Researcher: The target is acyl carrier protein from Actinomycetes.
Target sequence: MENLGVFETLREAIVETLPELEPADIRADDTLRDLGANSVDRMNIISETLEAQDLKVSMVEFGELRTLQEIVDLIEKKRAAAAQ
Starting binder, the first incumbent: SPEEEYKAALKKAARALLEKVAREAAKEPDGHEILIGWAALLYHFILEDRGDMTEEEIKREVEKLREALEKGSKEGASLEELVEAALKVMYKKI

A model of the two together, with the target as the first chain:
């Protein structure tokens, strides 16, 4: 299930970085690589999403994630931890 | 050539990204850990895009970079020195 807010933030960062993509074609089971993001694009997309969530966290865990849903789930986890 | 132009642009982008991360990391008490994590993630993506490495090989290479940067950090390397060390490794793989 998509998390409201975080996924939309991620989708916005994807479209900003890869403006040829239509927002409606960006789905939770996609991967950034298959959407056409190169290595730095993927870093910028994740960075922009975290900035929008006001999070400053270590990013190594994102390297093993494949889908947008997995990225969203990790960000939500970090967001919840930061709120404590 | 178009290929060499792409690689040069990617190297420039990688430098710009890590320099930005270093500037933001400098504001945090755990800034070295933050920078090292970002460098490790970027390296993982770079190695994935090569297409000639297994996941196990990628993880091993990423861990080697992380360990080298952590050692440098413990020995007093600045954030800027860590950026340069990371880019030196990454440029060889781009």
């Amino acid at each position: 299930m998509e998390n409201l807010g975080v996924f939309e933030t991620l989708r916005e960062a994807i479209v900003e970085t890869l403006p040829e993509l239509e927002p409606a074609d960006i789905r939770a089971d996609d991967t950034l690589r298959d959407l056409g993001a190169n290595s730095v694009d993927r870093m910028n997309i994740i960075s922009e999403t975290l900035e929008a969530q006001d999070l400053k966290v270590s990013m190594v865990e994102f390297g093993e994630l494949r889908t947008l849903q997995e990225i969203v789930d990790l960000i939500e986890k970090k967001r919840a931890a930061a709120a404590q | 050539s178009p290929e060499e132009e792409y690689k040069a642009a990617l190297k420039k982008a990688a430098r710009a990204l890590l320099e930005k991360v270093a500037r933001e990391a400098a504001k945090e008490p755990d800034g070295h850990e933050i920078l090292i994590g970002w460098a490790a993630l970027l390296y993982h993506f770079i190695l994935e895009d090569r297409g000639d490495m297994t996941e196990e090989e990628i993880k091993r290479e990423v861990e080697k970079l992380r360990e080298a940067l952590e050692k440098g950090s413990k020995e007093g390397a600045s954030l800027e020195e860590l950026v340069e060390a990371a880019l030196k490794v990454m440029y060889k793989k781009i």
Every structure and every outcome discussed here is computed, and no experiment stands behind any of them. The first candidate is Arg66Lys, in the binder's helix 3. What does it do?

Modeller: In the incumbent, Arg66 makes only slight contact with the target's Val60. The candidate scores level with the incumbent, which stays. Lys66 has no lasting contact with the target, and two predicted links elsewhere disappear: binder Tyr6 to target Asn38, and binder Lys20 to target Glu51. The substitution keeps the positive charge at a spot that contributes little, which probably explains the small effect.

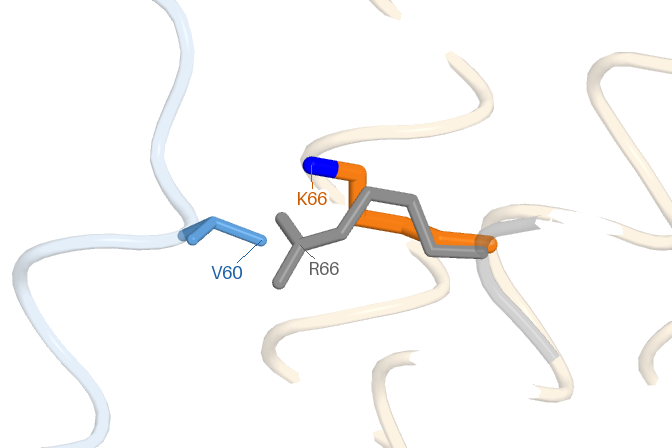
Arg66Lys close-up, with the old side chain in gray, the new one in orange and the target's Val60 in blue. Dashes in these pictures mark polar contacts in a single prediction; the text follows the consensus of the predictions, so the two can differ.

Researcher: Next is Glu33Lys, near the start of helix 2. Does reversing that charge matter?

Modeller: Glu33 only grazes the target's Ser58. Again the predictions show no real change, and the incumbent stays. Lys33 finds no steady partner on the target either, so the charge probably sits too far out to count.

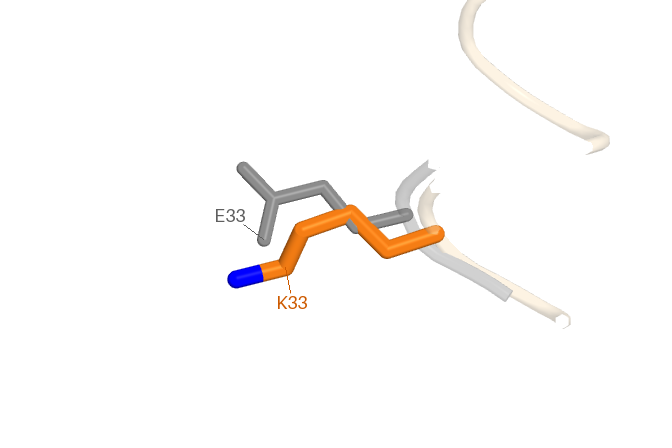
Glu33Lys close-up, with no target residue near enough to be drawn.

Researcher: The next candidate is Ala13Ile + Trp38Val. Ala13 is in helix 1 and Trp38 in helix 2. How does the pair fare?

Modeller: Ala13 packs against the target's Val40, while Trp38 covers Met43, Ser47, Leu50 and Met59. The pair is computed to be strongly unfavorable, so the incumbent stays. The model can't place this variant reliably, which leaves no new contacts to read. Valine is much smaller than tryptophan and may leave the target's hydrophobic surface uncovered, but the pair doesn't show which substitution does the harm.

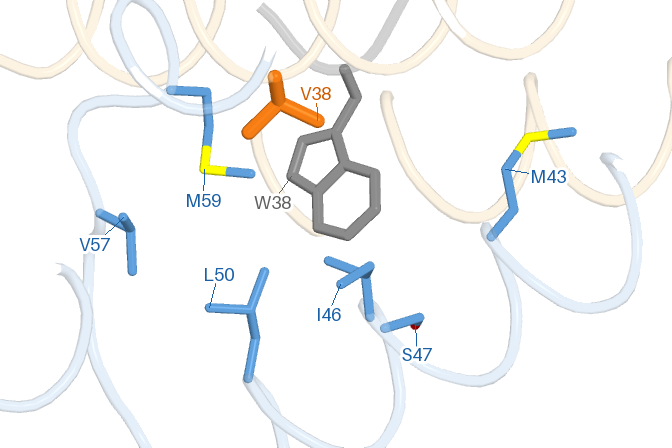
Trp38Val close-up, with the target's Met43, Ile46, Ser47, Leu50, Val57 and Met59.

Researcher: What about Gly37Ile + Phe45Val, both in helix 2?

Modeller: Gly37 lightly touches the target's Met59 and Val60. Phe45 does more, packing on Ser39, Arg42, Met43 and Ile46. This candidate scores far below the incumbent, which is kept. Its binding pose is too uncertain to interpret. Losing the aromatic ring at 45 is a plausible cause, though the isoleucine at 37 could share the blame.

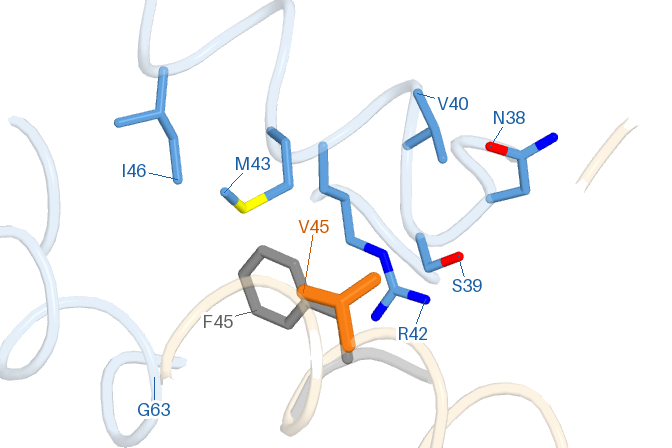
Phe45Val close-up, the variant laid onto the earlier design's pose, with the target's Asn38, Ser39, Val40, Arg42, Met43, Ile46 and Gly63.

Researcher: Then Ala13Phe + Asp49Asn, which joins helix 1 and helix 2 again. What is at stake?

Modeller: Ala13 rests on the target's Val40. Asp49 forms salt bridges with the target's Arg33 and Arg42, and its side chain hydrogen-bonds to the backbone of Ser39. In the predictions the pair falls far below the incumbent, which remains. No trustworthy pose emerges. Asparagine is neutral and can't keep the salt bridges, which probably hurts, but the bulky Phe13 is changed at the same time.

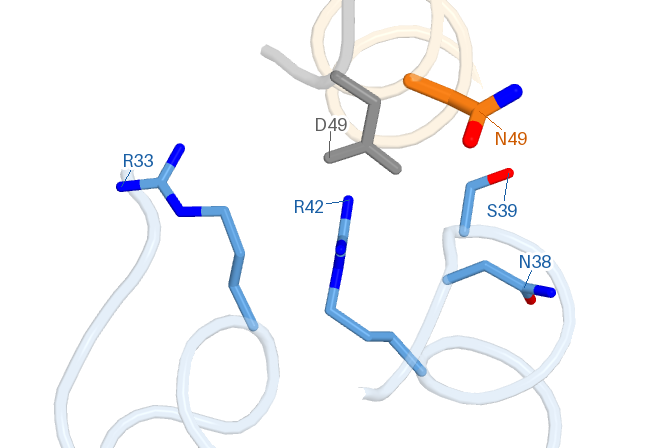
Asp49Asn close-up, with the target's Arg33, Asn38, Ser39 and Arg42.

Researcher: Leu10Ile is a single substitution in helix 1. Can such a close relative stand in?

Modeller: Leu10 packs on the target's Val40. The candidate is computed to be unfavorable, by a plain margin, and the incumbent holds. Ile10 only brushes Asn38, Ser39 and Val40, and the hydrogen bond from binder Tyr6 to Asn38 is gone. Size and polarity hardly change, so the weaker contact is the only clue to the cause.

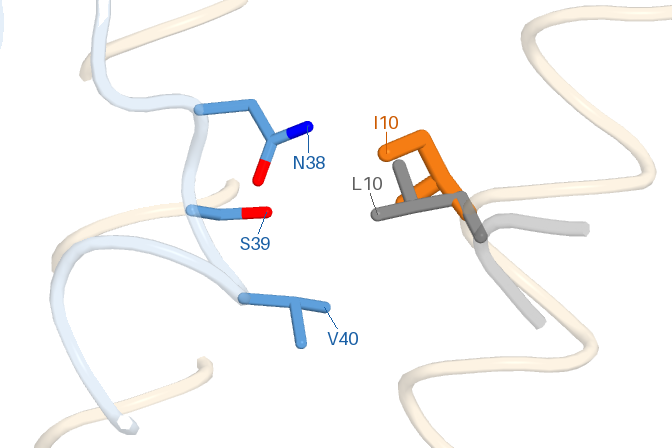
Leu10Ile close-up, with the target's Asn38, Ser39 and Val40.

Researcher: Now Ala13Val, alone. Is there room for a slightly larger side chain?

Modeller: Ala13 sits against the target's Val40. With valine there, the candidate scores far below the incumbent, which stays. The model offers no dependable pose. Since nothing else changes, the extra bulk is the likely problem.

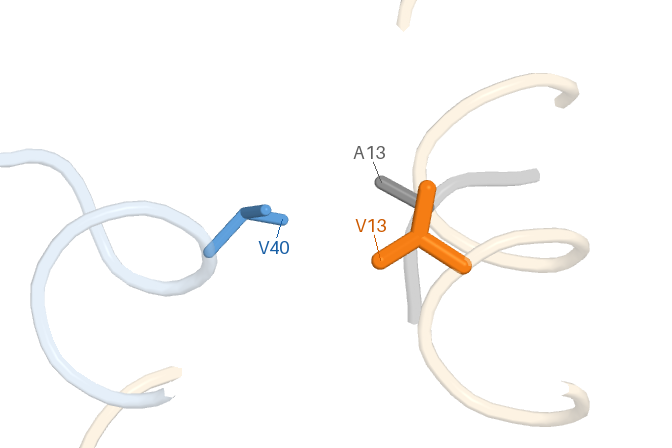
Ala13Val close-up, with the target's Val40.

Researcher: Consider Glu28Lys + Leu42Ile, one in a loop and one in helix 2.

Modeller: Glu28 comes close to the target's Lys56 without firm contact, and Leu42 packs on Ser39, Val40 and Met43. Together the substitutions are computed to be unfavorable, plainly though not drastically, and the incumbent is retained. The new contacts can't be read with confidence. Lys28 would put a positive charge near Lys56, a possible cause, but the effect of Ile42 can't be separated from it.

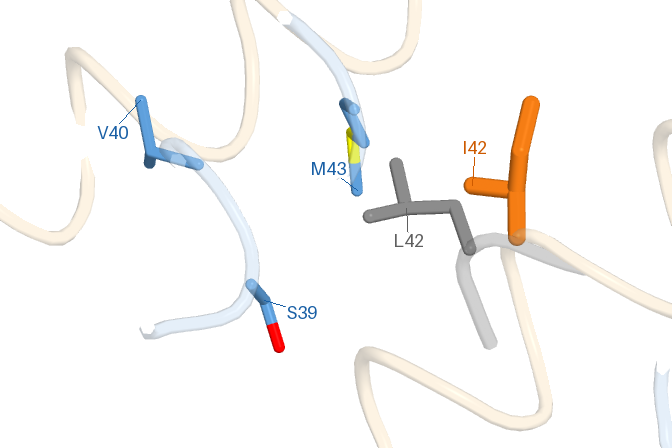
Leu42Ile close-up, with the target's Ser39, Val40 and Met43.

Researcher: Asp49 returns, this time as Asp49His and on its own. What happens?

Modeller: The aspartate bridges the target's Arg33 and Arg42 and bonds to the backbone of Ser39. Replacing it is computed to be strongly unfavorable, and the incumbent stays. The predicted pose is unreliable. Histidine lacks aspartate's negative charge, so the two arginines probably lose their partner.

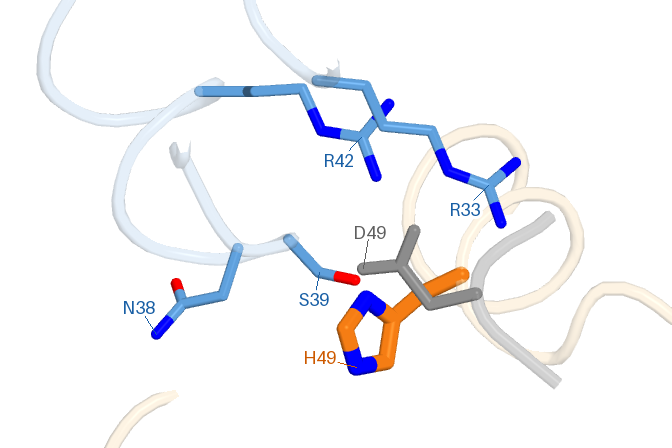
Asp49His close-up, with the target's Arg33, Asn38, Ser39 and Arg42.

Researcher: And Phe45Ser, also alone?

Modeller: Phe45 lies across the target's Ser39, Arg42, Met43 and Ile46. The candidate scores far below the incumbent, which is unchanged. Here too the model settles on no clear pose. Serine is small and polar, so it probably can't replace the ring's hydrophobic cover.

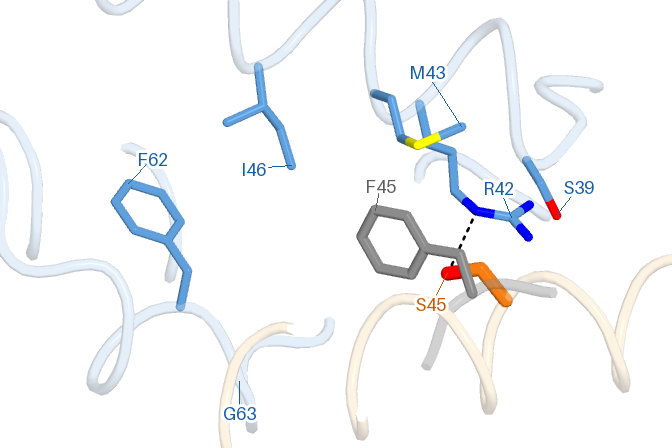
Phe45Ser close-up, with the target's Ser39, Arg42, Met43, Ile46, Phe62 and Gly63.

Researcher: Leu10Thr + His44Ser touches helix 1 and helix 2. What do the old residues do?

Modeller: Leu10 packs on the target's Val40. His44 packs on Gly63 and hydrogen-bonds to its backbone. The pair scores plainly below the incumbent, which stays. Its contacts can't be assigned with confidence. Both new side chains are smaller and may cover less of the target, but the two effects can't be told apart.

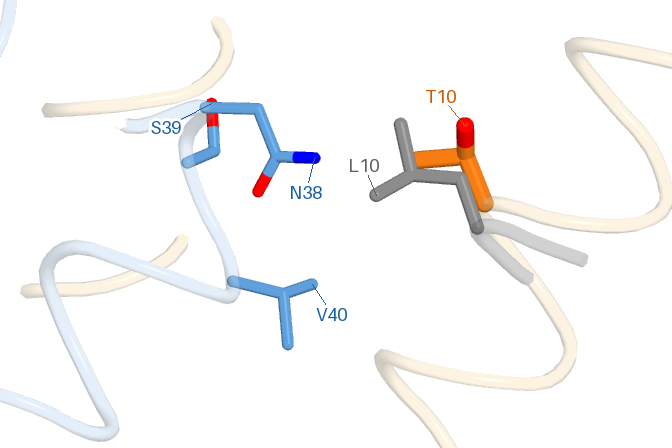
Leu10Thr close-up, with the target's Asn38, Ser39 and Val40.

Researcher: Gly37Asp puts a charged side chain where there was none. How does it do?

Modeller: Gly37 barely reaches the target's Met59 and Val60. The substitution is computed to be strongly favorable, and this candidate becomes the incumbent. Asp37 hydrogen-bonds to Ser58 and packs on Val60. Elsewhere, binder Leu17 now packs on Val40, and binder Glu48 and Glu55 both form salt bridges with the target's Arg66, while the Tyr6 bond to Asn38 is lost. The likely reason is that a polar side chain now meets a polar serine.

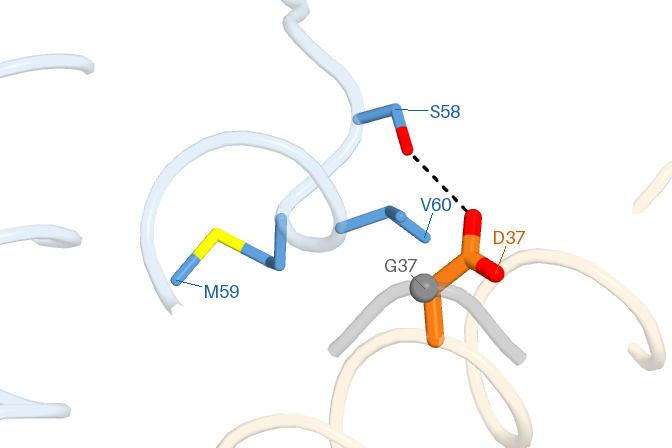
Gly37Asp close-up, with the target's Ser58, Met59 and Val60.

Researcher: With Asp37 in place, the next candidate is Tyr6Phe + Leu10Asn, both in helix 1.

Modeller: In the new incumbent, Tyr6 hardly touches the target's Asn38, while Leu10 packs on Asn38 and Val40. The pair scores far below the incumbent, which stays. Neither new residue keeps a steady contact. Binder Phe45 and Ile46 gain backbone hydrogen bonds to Ser39, and Asp49 gains one too, but Asp37 loses Ser58 and Glu55 loses Arg66. Polar Asn10 is probably a poor match for Val40, though Tyr6Phe may contribute.

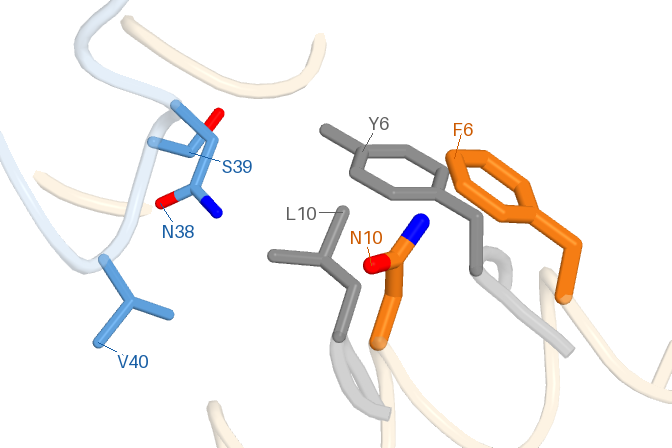
Tyr6Phe + Leu10Asn close-up, with the target's Asn38, Ser39 and Val40.

Researcher: Phe45Tyr keeps the ring and adds a hydroxyl. Does that register?

Modeller: Phe45 packs on the target's Ser39, Arg42, Met43 and Ile46. The candidate scores above the incumbent by a plain margin and replaces it. Tyr45 packs on the same four residues, so the contacts don't explain the gain. The added polarity may suit a site that includes Ser39 and Arg42.

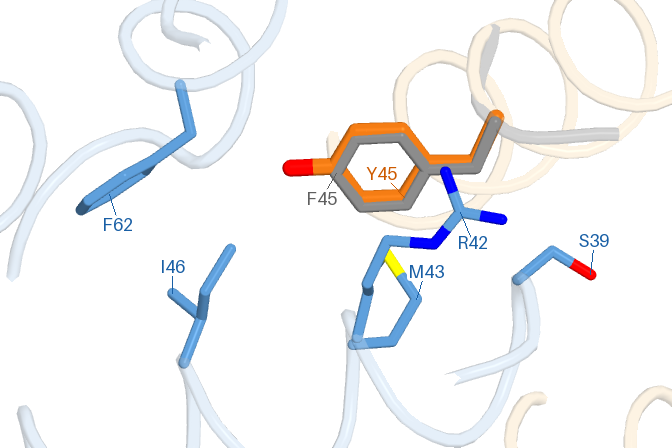
Phe45Tyr close-up, with the target's Ser39, Arg42, Met43, Ile46 and Phe62.

Researcher: Now Leu17Ala + Leu41Phe, one side chain shrinking in helix 1 and one growing in helix 2.

Modeller: Leu17 packs on the target's Val40 and Met43, and Leu41 on Met43, Met59 and Phe62. The pair is computed to be strongly unfavorable, leaving the incumbent in place. Ala17 keeps only Met43. Phe41 gains Ile46 and Gly63, yet Tyr45 loses Met43 and Ile46. The larger ring may be crowding Tyr45, but the loss at 17 can't be ruled out as the cause.

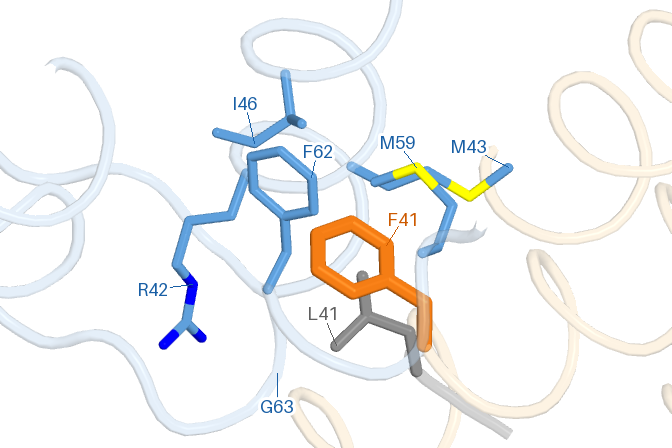
Leu41Phe close-up, with the target's Arg42, Met43, Ile46, Met59, Phe62 and Gly63.

Researcher: Lys20Arg + His44Arg brings in two arginines. What do they replace?

Modeller: Lys20 has no lasting contact, while the side chain of His44 hydrogen-bonds to the backbone of the target's Gly63. This candidate scores plainly above the incumbent and takes its place. Arg20 hydrogen-bonds to Asn44. Arg44 keeps the Gly63 bond and packs there, despite lying near the like-charged Arg66 of the target, and binder Glu48 loses its salt bridge with Arg42. The new polar contact at 20 may help, but the pair doesn't show which arginine matters.

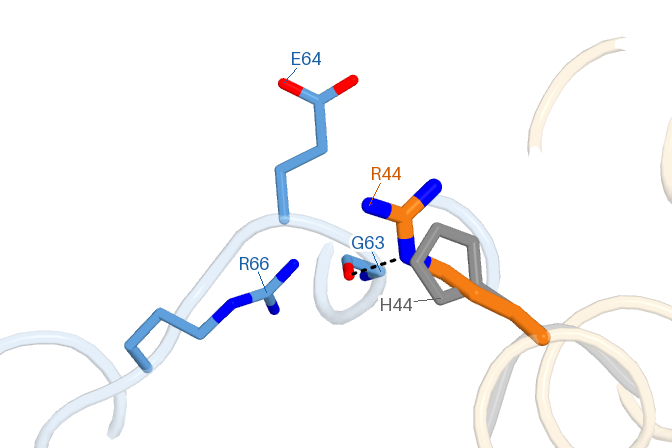
His44Arg close-up, with the target's Gly63, Glu64 and Arg66.

Researcher: Next, Arg20Tyr + Tyr45Asn, which changes two positions altered earlier.

Modeller: Arg20 hydrogen-bonds to the target's Asn44, and Tyr45 packs on Ser39, Arg42, Met43 and Ile46. The candidate scores far below the incumbent, which stands. The model gives no pose worth interpreting. Losing the ring at 45 is the likelier cause, given the result for Phe45Ser alone, but Arg20Tyr may add to it.

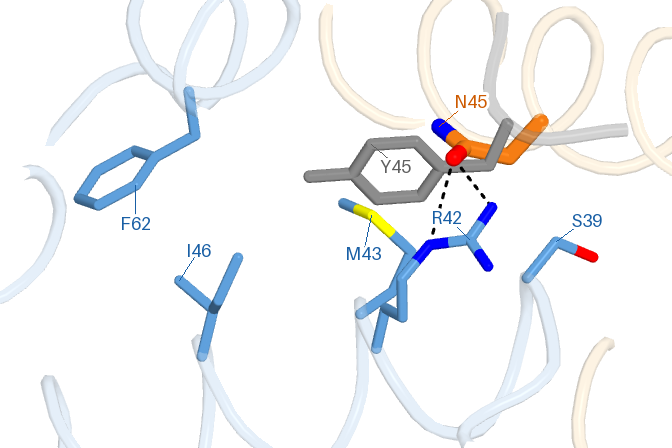
Tyr45Asn close-up, with the target's Ser39, Arg42, Met43, Ile46 and Phe62.

Researcher: So which design is the overall best, and what does this target want from a binder?

Modeller: The best is the incumbent carrying Gly37Asp, Phe45Tyr, Lys20Arg and His44Arg, which is computed to be far above the start.
Final design: SPEEEYKAALKKAARALLERVAREAAKEPDGHEILIDWAALLYRYILEDRGDMTEEEIKREVEKLREALEKGSKEGASLEELVEAALKVMYKKI

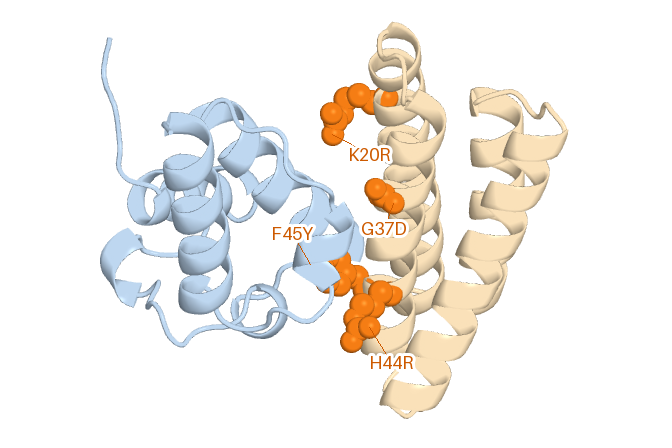
The whole final complex, with the target in pale blue, the binder in pale orange and the side chains that differ from the start as orange spheres.

Modeller: The predictions favor an aromatic side chain at 45, over the target's Ser39, Arg42, Met43 and Ile46. Tyrosine does better than phenylalanine, and serine alone fails badly. Position 49 needs a negative charge facing Arg33 and Arg42, since histidine alone is heavily penalized. Position 13 should stay as small as alanine against Val40, because even valine costs a great deal. Leucine is preferred at 10, where isoleucine alone is worse and the polar replacements, tested only in pairs, also lose. Aspartate at 37 suits Ser58 and brings a large predicted gain.

Other lessons are less certain. Trp38, Leu17, Leu41 and Leu42 cover hydrophobic surface around Val40, Met43, Met59 and Phe62 and seem worth keeping, but each was changed only alongside another residue. The arginines at 20 and 44 help as a pair, with their shares unknown. Positions 33 and 66 tolerate the changes tried. Above all, the predictions advise against adding bulk at 13, removing the ring at 45 or losing the charge at 49.